Scientist: An arginine stands out from a helix of our target, the IMPACT family member YigZ from Gammaproteobacteria, and an 82-residue minibinder is modelled against it.

The target sequence is: MKKTYAIPAAMFEHRYEIKKSAFIARVHHCTSKSAAKELLAQARRDYPDARHHCWAYTLGNPLQPHSAAMSDDGEPSGTAGKPILNVLNHSDIGDIMIIVIRYFGGIKLGAGGLVRAYSAASQQAIDLTLMAEHIPKQNFALELDYQDEKNVRHLLDQYKGELLDAHYDSRVTLQISFPIDNQDVLTSMVKANHTMKLSTKN

The starting binder is: VNEKYVPSKEDYKRMIEIMKRILNGEIKSIDHLTKEEFKLMIKFLIYFDDNDDDDDDDDDDEDFYYLFYYFFDLLFANSFNQ

The predicted pose of the binder on its target:
Amino acid sequence: MKKTYAIPAAMFEHRYEIKKSAFIARVHHCTSKSAAKELLAQARRDYPDARHHCWAYTLGNPLQPHSAAMSDDGEPSGTAGKPILNVLNHSDIGDIMIIVIRYFGGIKLGAGGLVRAYSAASQQAIDLTLMAEHIPKQNFALELDYQDEKNVRHLLDQYKGELLDAHYDSRVTLQISFPIDNQDVLTSMVKANHTMKLSTKN
Amino acid sequence: VNEKYVPSKEDYKRMIEIMKRILNGEIKSIDHLTKEEFKLMIKFLIYFDDNDDDDDDDDDDEDFYYLFYYFFDLLFANSFNQ
Repeated sequence: MKKTYAIPAAMFEHRYEIKKSAFIARVHHCTSKSAAKELLAQARRDYPDARHHCWAYTLGNPLQPHSAAMSDDGEPSGTAGKPILNVLNHSDIGDIMIIVIRYFGGIKLGAGGLVRAYSAASQQAIDLTLMAEHIPKQNFALELDYQDEKNVRHLLDQYKGELLDAHYDSRVTLQISFPIDNQDVLTSMVKANHTMKLSTKN
Repeated sequence: VNEKYVPSKEDYKRMIEIMKRILNGEIKSIDHLTKEEFKLMIKFLIYFDDNDDDDDDDDDDEDFYYLFYYFFDLLFANSFNQ
């Protein structure tokens, strides 16, 4: 399973209007249930006169989230939270919470209309949200000859690895951070060069 | 400037294929939609919602409009009842 995935880069808000009702979709990076509760509390403070602060989240890798939840927050059952969650479940985005704040516009939407509005508001907000990468990395210590350092630094640059520290004595010792998803590239380089030594550093 | 989505001829063909797959039982719930199919259904939804005030209510194109909403609600409404 791929460990790298997209996450929201920052909070984003999008307003969707239908039949004079306003649906304000707020997209957050969110990594825990306690963070989700705090984000919801903030949304309630920011929009205290709204009757409904509906929401959903999926936490962790979108291929296999470790936690997911939703809430209709006083809308008819299944008309708000589930539509938002369905949008999240069809996205390649992890560590994400959407809160949709609704202002009633005087025209009833019905259960089908609510499902459509929450789906549309949520999808439009995601489509406009700037994304970043969550790239899980592992730390390694790498011992090598001076002639090989350039190749290792090139590999780090190529795979978005990171040089943490370098020590130069009779040989070179590099402390590196390398993406877990590309770890086989690093181990293959070391295996092909018997003078290199690689160790995991916790 | 103009960010309004308008379905292409290819988009209509893809939507018809989704409808056929719902009818033949290949798509029984939202979870059976690919991400691309899910997004396409939302794009059509937004397009038809934006044109809800269209003065041409008597056009034959209304049949596709009503057919789309029927399949959308069948799939999306049934999912929230389960």

How do they meet?

Colleague: All structures and outcomes here are computed predictions, with no binding measurements behind them. That arginine, target R116, forms a salt bridge with binder D73 and touches binder L45, Y69 and F72. The binder's second helix runs across the site, from target H90 and D92 to Y16, while its third helix reaches target G78.

Scientist: What does I42M+F80L do to the binder?

Colleague: Predicted affinity increases. In the second helix, M42 keeps isoleucine's contact with target Q123 and adds S119, perhaps through its longer, flexible side chain. In the third, L80 meets target G78 as phenylalanine did. Neither change is isolated, and both enter the reference, the best design so far.

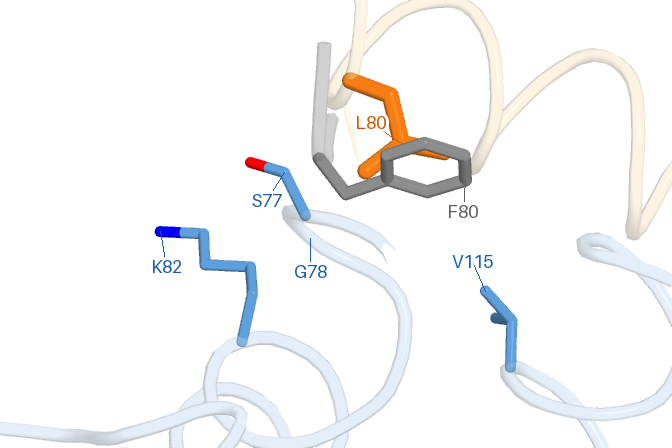
F80L beside target G78 and K82, with the old side chain gray, the new one orange and target residues blue. Dashes in these pictures mark polar contacts in a single prediction; some don't hold up in repeat predictions, and the text doesn't count them.

Scientist: And F38P+L45W+I46Y?

Colleague: The calculation strongly disfavors it, and no reliable binding arrangement emerges. In the reference, F38 rests against target N86, V87 and H90, L45 against R116 and A120, and I46 against A120, Q123 and Q124. Proline could distort the second helix, or the large rings could crowd A120.

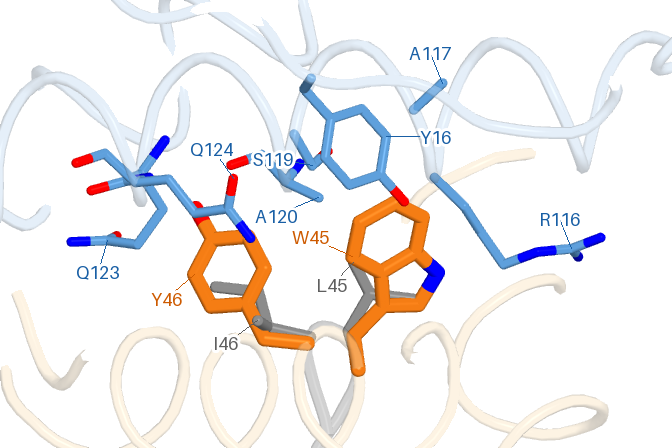
I46Y and L45W, overlaid on the earlier pose, near target R116, A120 and Q124.

Scientist: What about D73L?

Colleague: It is predicted to bind far worse. Leucine touches target G112 but cannot form the salt bridge to R116. Binder D49 and Y65 pick up polar contacts with the arginine, which apparently fail to compensate in this setting.

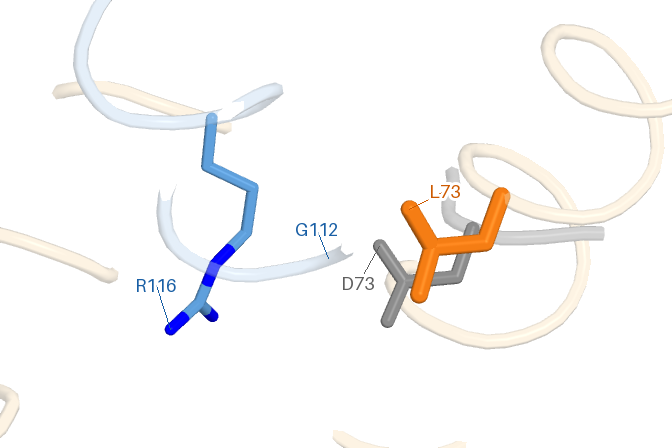
D73L with target G112 and R116.

Scientist: How does I30R+L33Q+M42L fare?

Colleague: Predicted affinity decreases sharply, and the binder's placement becomes uncertain. Loop residue I30 ordinarily lies against target N86 and hydrogen bonds to H90 through its backbone, L33 grazes H90, and M42 meets S119 and Q123. Polar side chains might unsettle the loop, but the branched leucine could also be responsible.

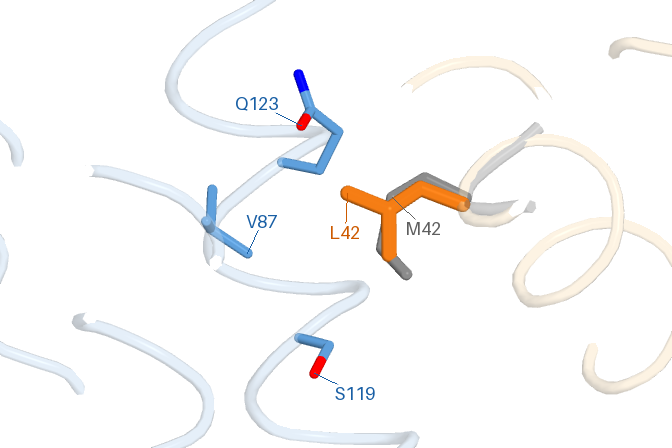
M42L with target V87, S119 and Q123.

Scientist: And L33N alone?

Colleague: That variant is heavily disfavored by the calculation. Where leucine only brushes target H90, N33 makes a backbone hydrogen bond to it, so the contacts don't explain the loss.

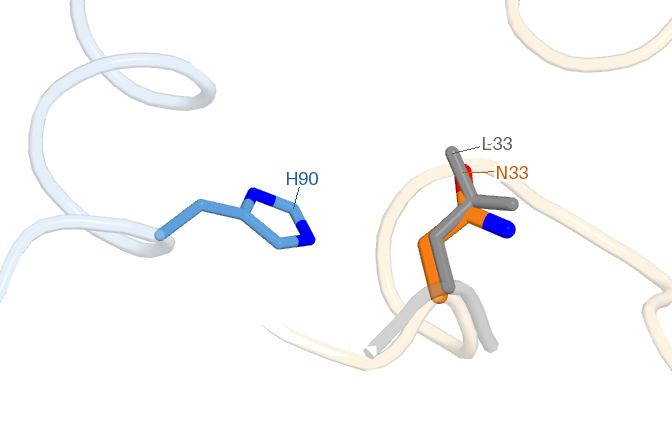
L33N beside target H90.

Scientist: What happens with F38I+L45F?

Colleague: It is predicted to bind much worse, with no dependable pose. The changes remove a flat ring from target N86, V87 and H90 and introduce one by R116 and A120. Both positions stay hydrophobic, which suggests that shape matters at one or both.

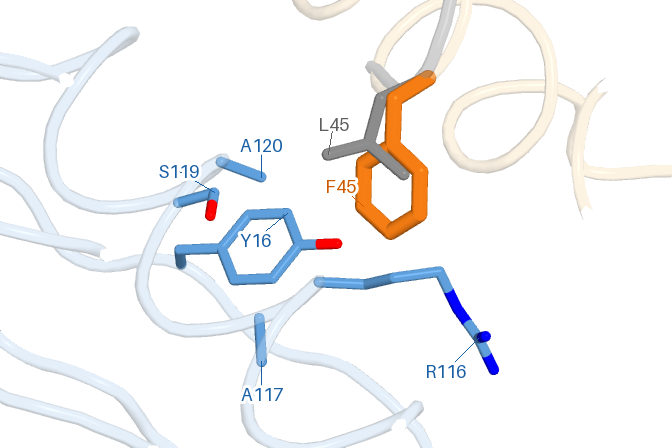
L45F, overlaid on the earlier pose, near target R116 and A120.

Scientist: What about K39I+D73S?

Colleague: Predicted affinity decreases greatly, and the complex cannot be modelled with confidence. In the reference, K39 in the second helix pairs with target D127, and D73 with R116. Neutral replacements cannot make those salt bridges, though their separate costs are unknown.

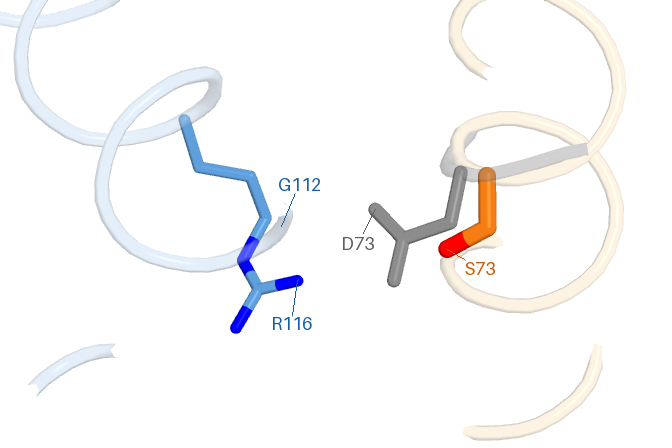
D73S with target G112 and R116.

Scientist: And F72Q?

Colleague: The calculation disfavors it. Glutamine still lies against target R116, and binder F76 gains contact with target G78. An aromatic face probably suits arginine's flat, charged group better than an amide does.

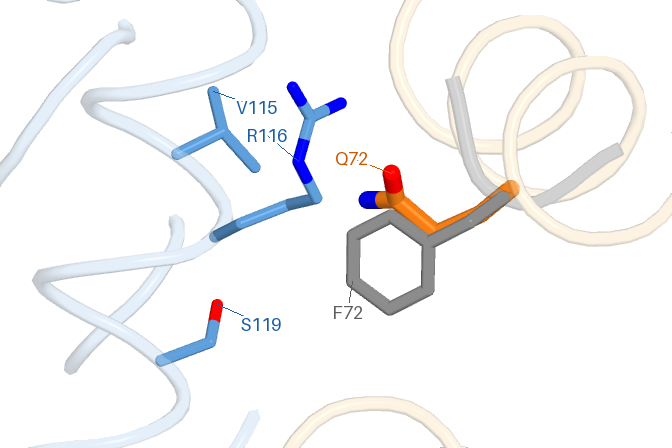
F72Q with target V115, R116 and S119.

Scientist: How does K35L compare?

Colleague: It is predicted to bind worse. Early in the second helix, lysine touches target H90, hydrogen bonds to the S91 backbone and pairs with D92. Leucine keeps only the H90 contact, so the charged tip seems to contribute.

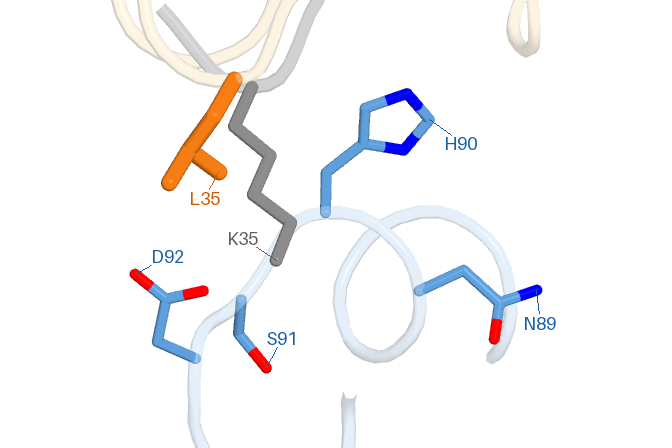
K35L with target H90, S91 and D92.

Scientist: What does M42W do?

Colleague: Predicted affinity decreases steeply, leaving no trustworthy pose. Methionine can bend to fit against target S119 and Q123, where a rigid double ring is probably too bulky.

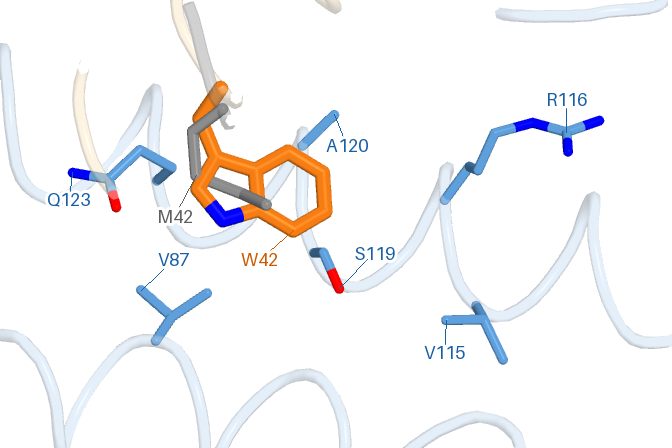
M42W among target V87, S119 and Q123.

Scientist: And D31E+F38L+F76Y?

Colleague: The calculation strongly disfavors this variant and cannot place it reliably. In the reference, loop residue D31 has no lasting target contact, F76 in the third helix skims target V115, and F38 covers N86, V87 and H90. Losing the F38 ring is a plausible cause, but it is never changed alone.

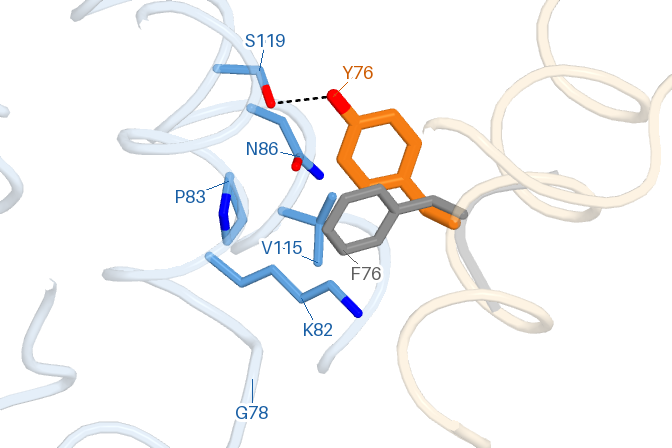
F76Y with target G78, K82, P83 and V115.

Scientist: What about L33M+D73A+F76L?

Colleague: It is predicted to bind far worse, again with uncertain placement. Alanine removes the charge facing target R116, while the other changes alter light contacts with H90 and V115. Any of them could contribute.

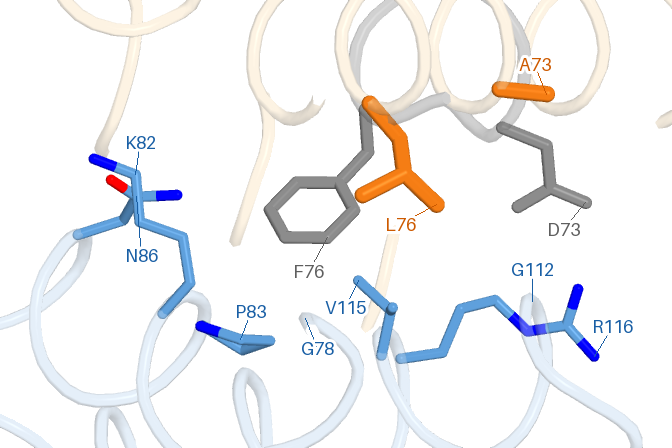
F76L and D73A with target P83, V115 and R116.

Scientist: How does D49I fare?

Colleague: The calculation favors it, and it joins the reference. Aspartate, in the second helix, touches and hydrogen bonds to target Y16. Isoleucine lies against Y16, I18 and R116, while binder D50 takes over the hydrogen bond. A hydrophobic side chain probably suits this patch of target strand, especially with the polar contact preserved next door.

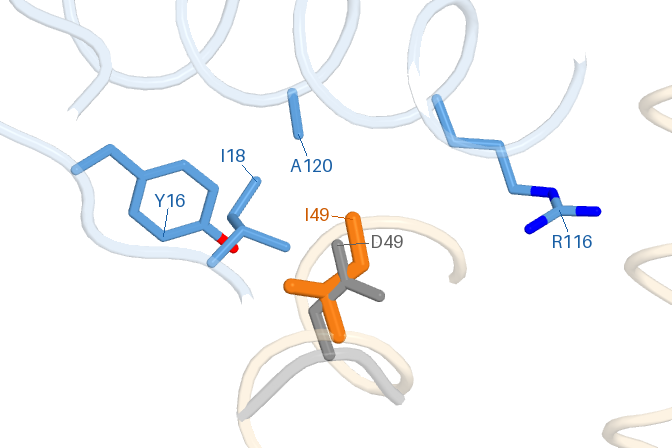
D49I with target Y16, I18 and R116.

Scientist: And R21K+D52E+F76H?

Colleague: Predicted affinity increases, and all three changes are carried forward. In the current reference, F76 sits against target K82, P83 and V115. Histidine keeps those contacts and adds a hydrogen bond to the G78 backbone. Before and after, binder position 21 in the first helix has no steady target contact, and loop position 52 only grazes target K19. The new bond is a plausible explanation, though no variant isolates it.

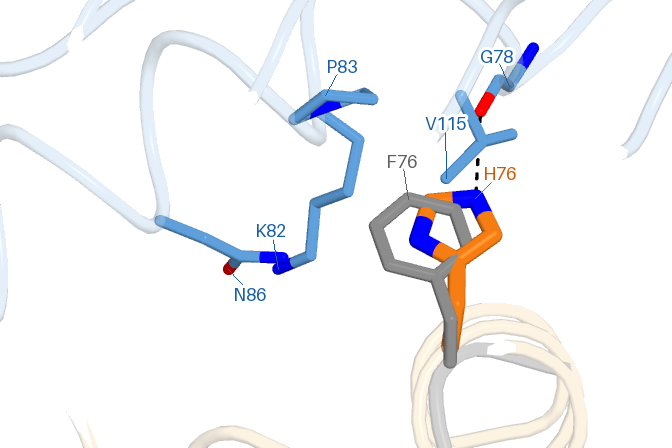
F76H with target G78, K82, P83 and V115.

Scientist: What happens with K13E+F72Y+D73L?

Colleague: It is predicted to bind much worse, and no convincing complex forms. K13, in the first helix, has no regular target partner, whereas F72 and D73 both engage target R116. Adding a hydroxyl and removing a charge there may disturb the fit, but the charge reversal could matter too.

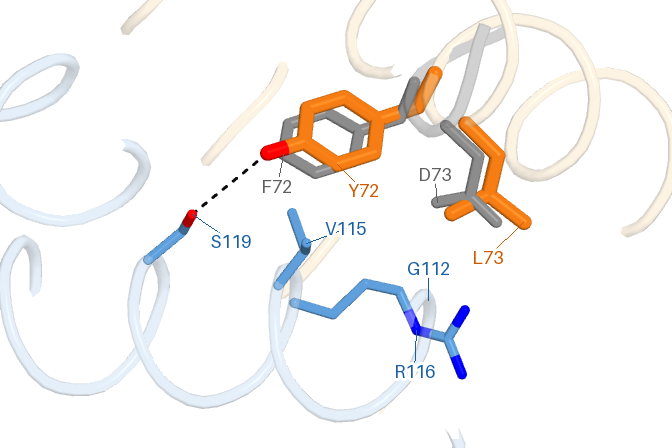
F72Y and D73L with target G112, V115 and R116.

Scientist: And Y69T+D73L?

Colleague: Predicted affinity is about unchanged, so the reference stays. In the third helix, the smaller T69 hardly reaches target R116, which tyrosine lay against, and L73 trades the salt bridge for contacts with G112 and V115. Binder E52 now pairs with R116, while L45 gains target S119 and F72 gains V115. These may offset the losses, so the cost of D73L appears to depend on its surroundings.

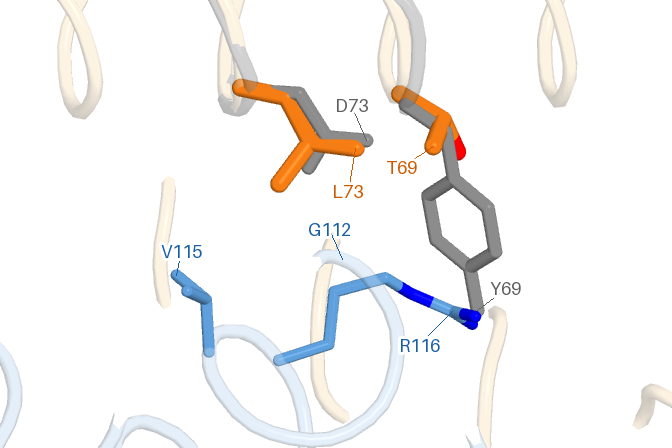
D73L and Y69T with target G112, V115 and R116.

Scientist: Which design comes out best overall?

Colleague: The one carrying R21K+I42M+D49I+D52E+F76H+L80 in place of F80, which is predicted to bind far better than the start and has a confidently modelled interface.

Its sequence is: VNEKYVPSKEDYKRMIEIMKKILNGEIKSIDHLTKEEFKLMMKFLIYFIDNEDDDDDDDDDEDFYYLFYYFFDLLHANSLNQ

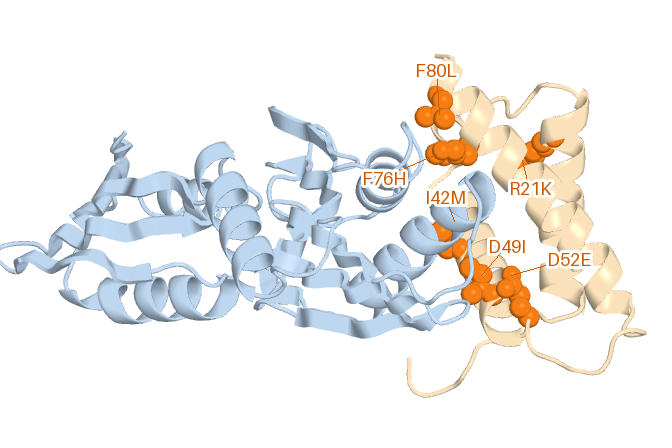
The whole final complex, with the target pale blue, the binder pale orange and side chains that differ from the start as orange spheres.

Scientist: So what does this target want from a binder?

Colleague: The predictions favor surrounding target R116 with hydrophobic and aromatic side chains, here binder L45, I49, Y69 and F72, plus an acidic partner such as D73. Along the binder's second helix, they favor lysine at 35 for target D92, phenylalanine at 38 by H90, flexible methionine at 42 by S119 and Q123, and aliphatic residues at 45 and 46 around A120. Target Y16 and I18 suit a hydrophobic residue at binder position 49, with a hydrogen bond from its neighbor. Histidine at binder position 76 offers both a ring and a bond to the target G78 backbone.

They argue against tryptophan at binder position 42, asparagine at 33, and losing the charge at 35 or the ring at 72. Replacing F38 or enlarging L45 looks risky, though that evidence comes only from combined changes. Removing D73 is tolerated only in a variant where another acid pairs with target R116 and additional packing forms nearby.